# Side-chain replacements in a minibinder against a cupin domain

The target is a cupin domain-containing protein from Burkholderiales.

Target sequence: MTAIARNVISHATLPLAELPGITHRTLAGHEHGLTQLSIWKQTLAPGASTPPHSHDTEEVVLCHAGRGEVHLDGQVHRFGPASSVLLPRDVPHQIFNVGDEPMEITGVFPAAPVGVFDLEAKPMQLPW

Starting binder sequence: MSRREEVIREFIRAYRRLFMEMFYSGNFEEEIEELIERFRERYREALGEDSEEARDEIRFLERFRRNLVRLARWLEEQRRRR

Here is the predicted structure of the unmutated complex.
Amino acid sequence: MTAIARNVISHATLPLAELPGITHRTLAGHEHGLTQLSIWKQTLAPGASTPPHSHDTEEVVLCHAGRGEVHLDGQVHRFGPASSVLLPRDVPHQIFNVGDEPMEITGVFPAAPVGVFDLEAKPMQLPW
Amino acid sequence: MSRREEVIREFIRAYRRLFMEMFYSGNFEEEIEELIERFRERYREALGEDSEEARDEIRFLERFRRNLVRLARWLEEQRRRR
């Protein structure tokens, strides 16, 4: 059982990690002592996308700014600010910034750490 | 479904298929360039040569092109590290 050492964490102090066109901060998760919740914050540059991937849990993506598009199970859904994107477990998806401005999103997971898998269902190695 | 949405869906299907093949073939960058050029033309054909909708999607393709190549290189490197 991981113990929580600090109950209040300033986001400005959190490590920044990068993928091509994406910046990431783990706002709360395993590295902070959680075992049942993770919160990720990501900014996607215009034209950027996540790799295609899935999780072994549900995910909710909250869009705060920008114009997004999610490809899920052969379907395409466009979304904007003040939206929730509901992603089932084990279903591959990919999120795109289709706008001209940075897209800011928060990912919420009922797990810590978060499992991330490629299209062959193999674990992905991420810089966070 | 609108004609714009149809072409977006075609692009995503072609793109996902390309990613699956690239994990085995390794000729990723040439295939990406060819895909982007194909869909630039596809958008013009479907939405009109000078339409605002076509221009909007083509601007996205150009930004996506740059980021896709970087993402693909990153994914290939991660695969080799395993």

All structures and outcomes here come from computed predictions, not from measurements of binding.

## F60K + N67Y

What happens when F60K + N67Y alters the binder's third helix?

The pair is predicted to be harmful. In the parent, the best design so far, F60 rests on target G47 and V98, while N67 hydrogen-bonds to the backbone of target P46. The variant cannot be placed reliably, so its contacts are unknown.

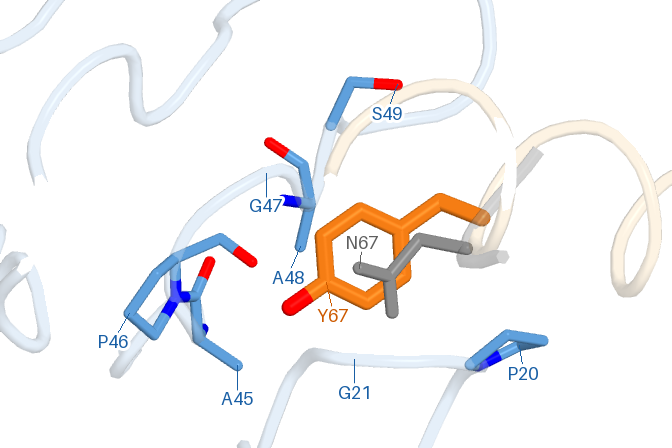
N67Y, overlaid on the parent's pose near target P46, G47 and A48, with the old side chain gray, the new one orange and target residues blue. Only one of the repeated predictions is pictured each time, with dashes for its possible hydrogen bonds; some don't hold up in repeat predictions, and the text doesn't count them.

## N67L + W74I

How does N67L + W74I fare on the same helix?

It is predicted to be harmful, and no dependable pose emerges. Leucine cannot make asparagine's side-chain hydrogen bond, and isoleucine probably cannot cover target L19, P20 and L126 as the broad W74 ring does.

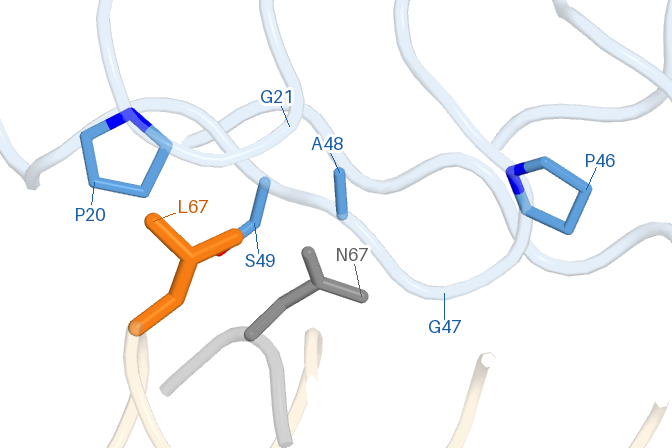
N67L beside target P46, G47 and A48.

## R9Q + N67V

What does R9Q + N67V do across helices 1 and 3?

The prediction is harmful, with the binding arrangement unresolved. Binder R9 only grazes target G74 and V76, so suspicion falls on valine, whose side chain offers the target backbone no hydrogen bond.

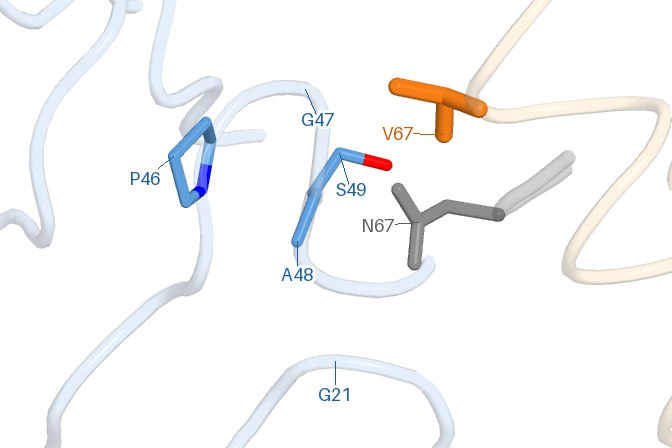
N67V next to the target loop from P46 to S49.

## R63F + R82A

What follows from replacing two arginines through R63F + R82A?

This variant is predicted to be harmful. The parent's R63 and R82 form salt bridges with target D100 and D118, respectively. Neither replacement offers a polar partner to those acids, which may explain why no convincing pose appears.

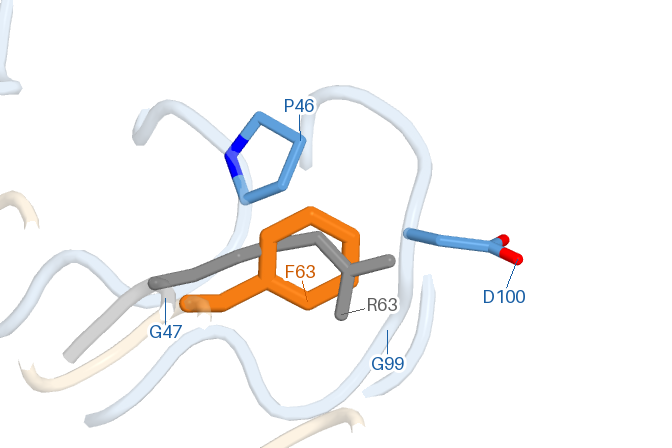
R63F near target P46 and D100.

## R16W + L75H

Does R16W + L75H change the binder's prospects?

It is predicted to be harmless, about level with the parent, and is not kept. The binder sits differently: position 16 trades faint contact with target H71 and G74 for packing against target P51, which position 75 leaves. Gain and loss may cancel.

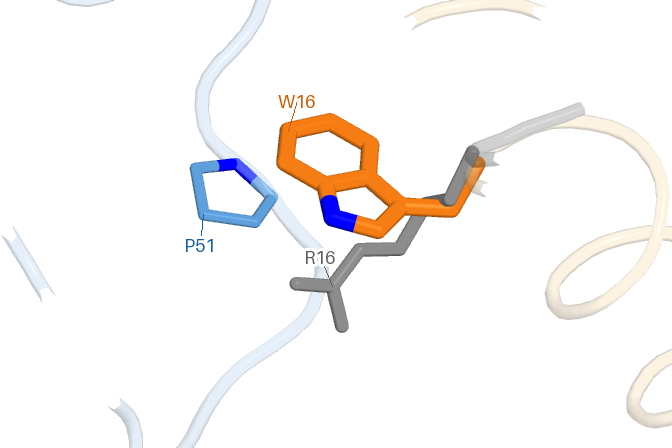
R16W near target P51, with the parent overlaid on the new pose.

## I8V + R63D + L71K

What is the effect of I8V + R63D + L71K?

The trio is predicted to be harmful and yields no trustworthy pose. Judging from the parent, it shortens a side chain touching target V76, puts an acid near target D100, and brings a charge against nonpolar target P51. Any of these could contribute.

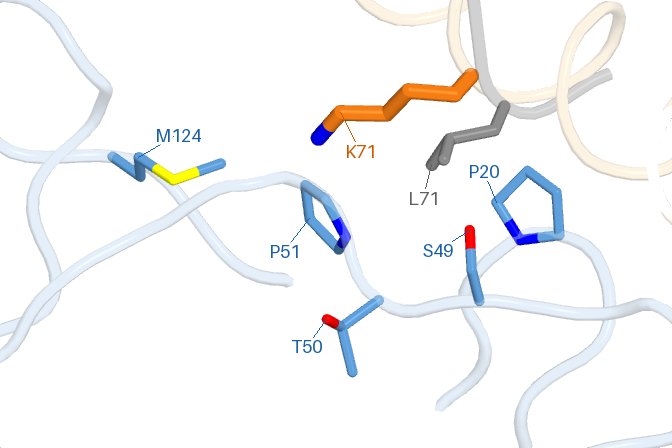
L71K, overlaid on the parent's pose near target T50 and P51.

## R63V + R82Y

How does R63V + R82Y compare with the parent?

It is predicted to be harmful, with its placement uncertain. Both arginine salt bridges become impossible, and short, branched valine probably lacks the reach to lie along target P46.

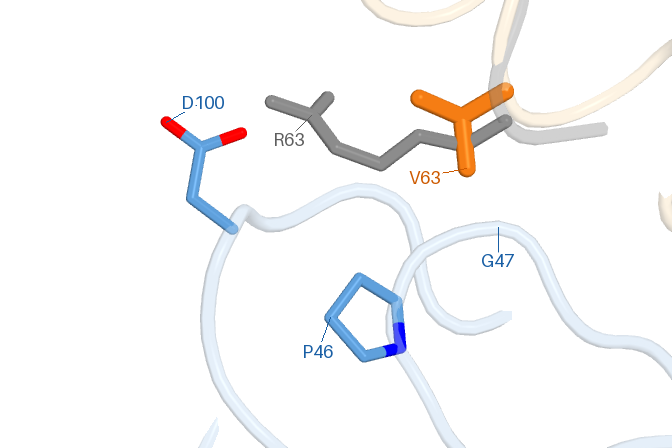
R63V beside target P46, G47 and D100.

## R59M + R63I

What about R59M + R63I, one turn apart on helix 3?

Again the prediction is harmful, without a reliable pose. Binder R59 scarcely reaches target D100, so losing the long, polar R63 is the likelier cause, though it is not isolated.

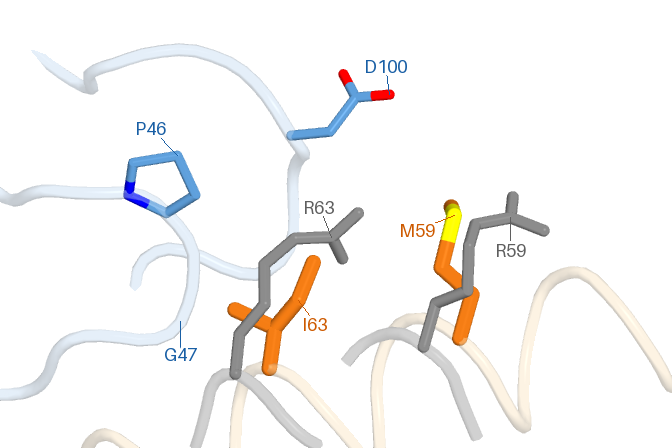
R59M + R63I near target P46 and D100.

## R16Y + F19G

How does the binder respond to R16Y + F19G in helix 1?

The pair is predicted to be very helpful and becomes the parent. Where R16 only brushed target H71 and G74, Y16 packs against both and hydrogen-bonds to the G74 backbone. Binder F19 had no steady contact, and G19 lies just within reach of target P52 and L119.

The pose shifts: binder M20 gains target P52 and H71, while binder I12 leaves H71. Removing the bulky ring may let the helix settle, but the two replacements cannot be credited separately.

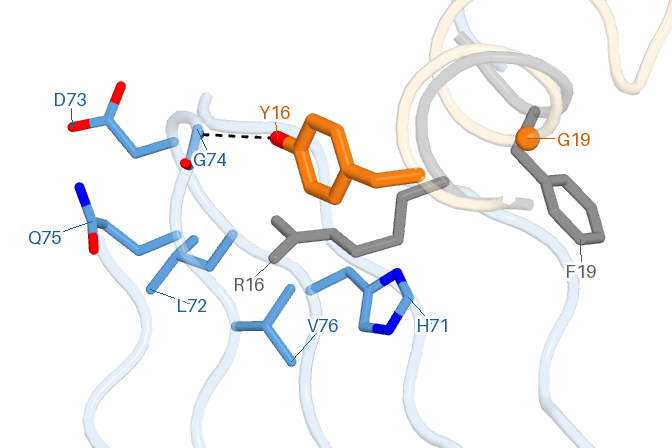
R16Y + F19G with target H71 and G74, the old binder overlaid on the new pose.

## I8R + I12S + Y15L

What comes of I8R + I12S + Y15L along that helix?

This set is predicted to be strongly helpful and is carried forward. Position 12 exchanges packing on target V76 for a hydrogen bond to target E69, suggesting that a small hydroxyl suits this acidic spot. L15 keeps contact with target F96 but loses tyrosine's hydrogen bond to target Q94, and position 8 remains peripheral. Binder E5 also gains a salt bridge with target R78.

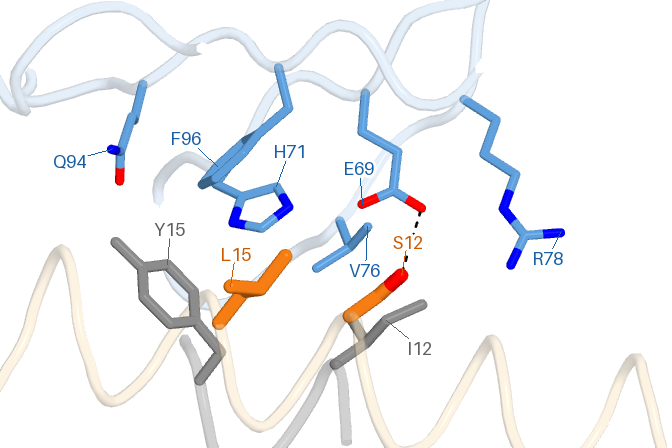
I12S + Y15L facing target E69, V76, Q94 and F96.

## R9A + N67D

Where does R9A + N67D leave the design?

It is predicted to be very harmful. A9 removes a positive charge near target R78, yet binder E5 loses its bridge to that residue. D67 still touches target G47 and A48 but loses the bond to the P46 backbone. As with tyrosine, leucine and valine here, the missing amide is a plausible cause.

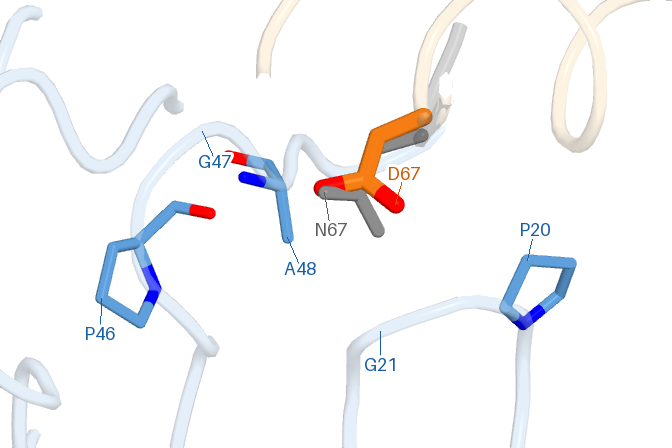
N67D beside target P46, G47 and A48.

## S12K + F23L

How does S12K + F23L play out in helix 1?

The prediction is strongly harmful. K12 forms a salt bridge with serine's former partner, target E69, but also approaches positively charged target R78, whose bridge to binder E5 disappears. Position 23 moves from target P52 to D118 and L119. The new charge pair apparently fails to offset these disturbances.

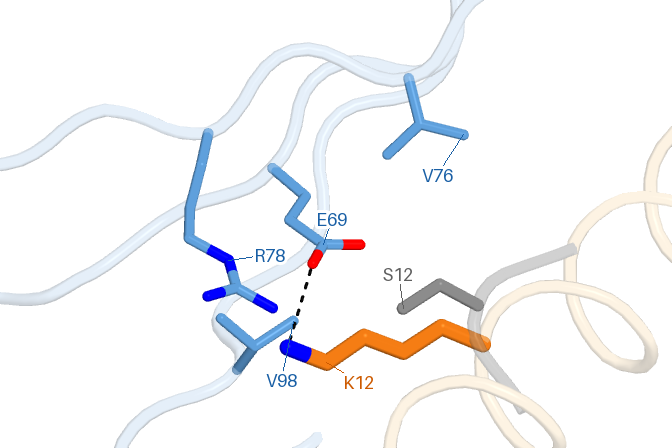
S12K among target E69, R78 and V98.

## R9K + Y16F + R63E

What results from R9K + Y16F + R63E?

The combination is predicted to be harmful. Lacking a hydroxyl, F16 loses the hydrogen bond to target G74, and contact with target L72 goes too. E63 cannot pair with target D100 and only skims target P46, while K9 hardly meets the target. Either lost polar interaction could matter.

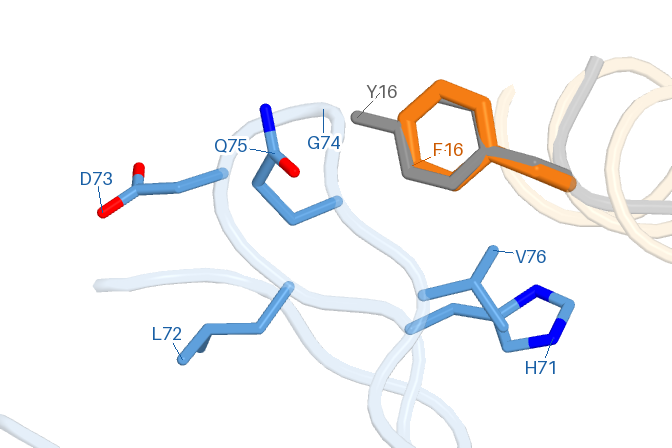
Y16F against target H71, L72 and G74.

## L15Y + L71A

What if two binder leucines change through L15Y + L71A?

This is predicted to be very harmful, leaving no credible pose. Alanine probably cannot replace L71 against target T50 and P51. Tyrosine fitted position 15 in earlier parents, but might now crowd the area around target F96.

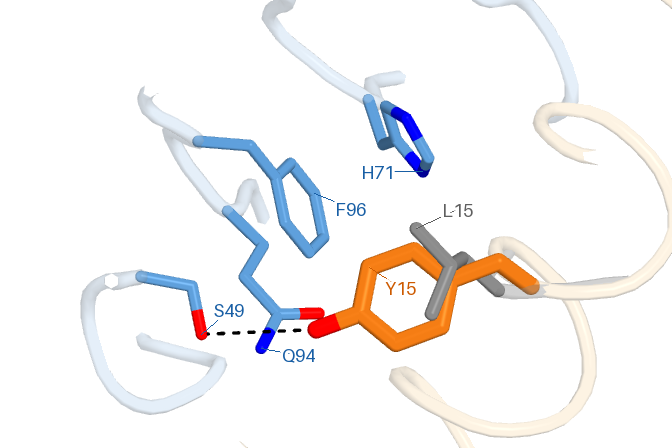
L15Y near target H71, Q94 and F96.

## Y24R + F64I

What does exchanging two aromatic residues through Y24R + F64I bring?

The variant is predicted to be helpful and becomes the parent. R24 keeps target L119 but leaves D118, while I64 keeps target G47 but leaves F96 and V98. Binder S12 gains target V76, and binder R63 swaps its salt bridge for packing on target D100 and a hydrogen bond to the G99 backbone. The replaced residues' own contacts do not explain the improvement, although these adjustments might.

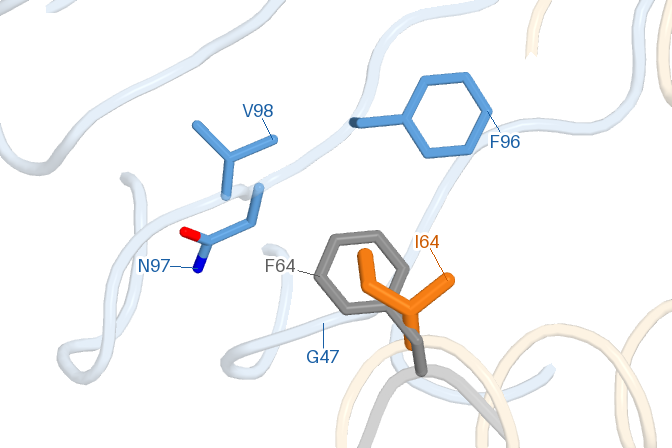
F64I near target G47, F96 and V98.

## E5Y + R63M

How does the design take the removal of two charges in E5Y + R63M?

The pair is predicted to be harmful. Y5 loses the bridge to target R78 and finds no steady partner. M63 still touches target D100 but gives up P46 and the G99 hydrogen bond, suggesting that length alone does not substitute for arginine.

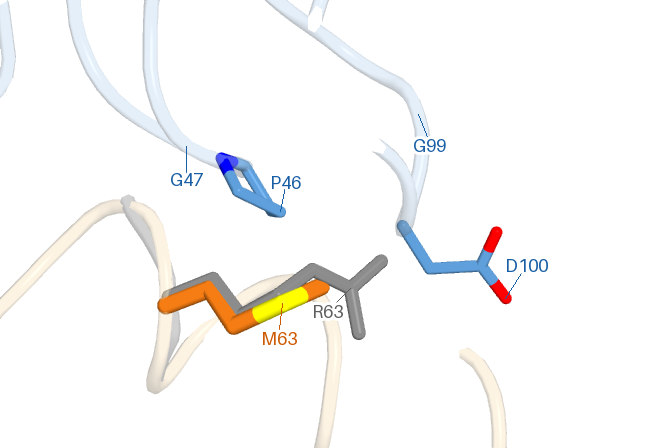
R63M beside target P46, G99 and D100.

## R8L + L15F + G19S

What is expected of R8L + L15F + G19S in helix 1?

It is predicted to be highly harmful. L8 packs against target R78, which loses its bridge to binder E5. F15 retains target F96 but not H71, and S19 only grazes target Q94. Binder R63 also loses target G99 and D100, despite gains elsewhere. Added bulk at positions 15 and 19 may alter how the helices sit.

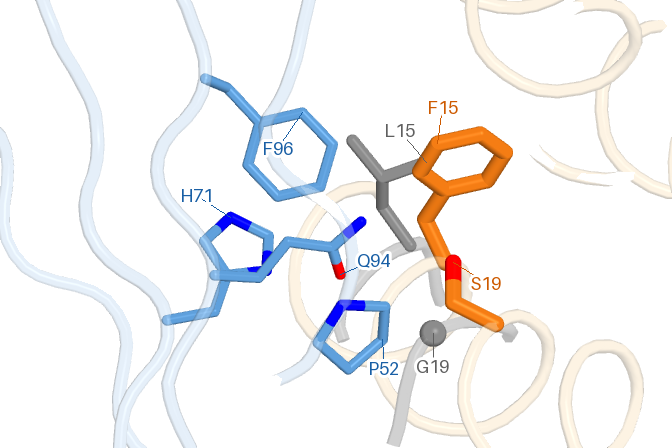
L15F + G19S near target H71, Q94 and F96.

## What this target wants from a binder

The best design carries R16Y + F19G, I8R + I12S + Y15L and Y24R + F64I. Together they are predicted to be very helpful relative to the start, giving a confidently modelled interface.

Final binder sequence: MSRREEVRREFSRALYRLGMEMFRSGNFEEEIEELIERFRERYREALGEDSEEARDEIRFLERIRRNLVRLARWLEEQRRRR

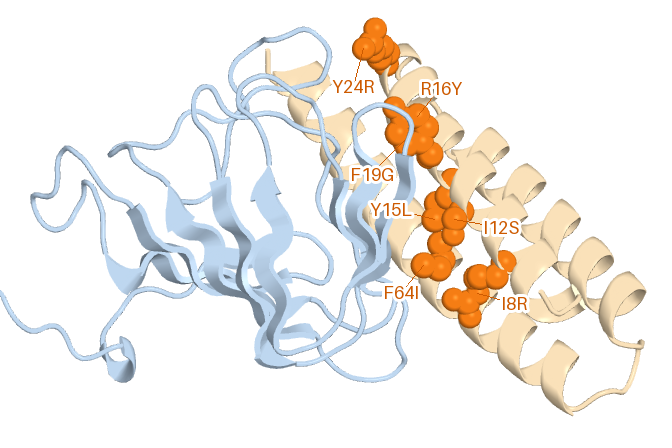
The final complex, with the target pale blue, the binder pale orange and side chains that differ from the start as orange spheres.

On binder helix 1, the predictions favor an acid at 5 for target R78, a small hydroxyl at 12 for target E69, leucine at 15 against target H71 and F96, and tyrosine at 16 for the target G74 backbone. Glycine at 19 accompanies nonpolar packing by binder M20 and F23.

On helix 3, they favor arginine at 63 and asparagine at 67, which hydrogen-bond to the target backbone at G99 and P46. Hydrophobic F60, I64, L71 and W74 cover target V98, G47, P51 and the patch around P20, while the binder's terminal R82 pairs with target D118.

The predictions disfavor replacing binder R63 or N67, putting lysine at 12, enlarging 15 and 19 together, and shrinking or charging 71. Because every variant combines replacements, these single-position preferences remain inferences.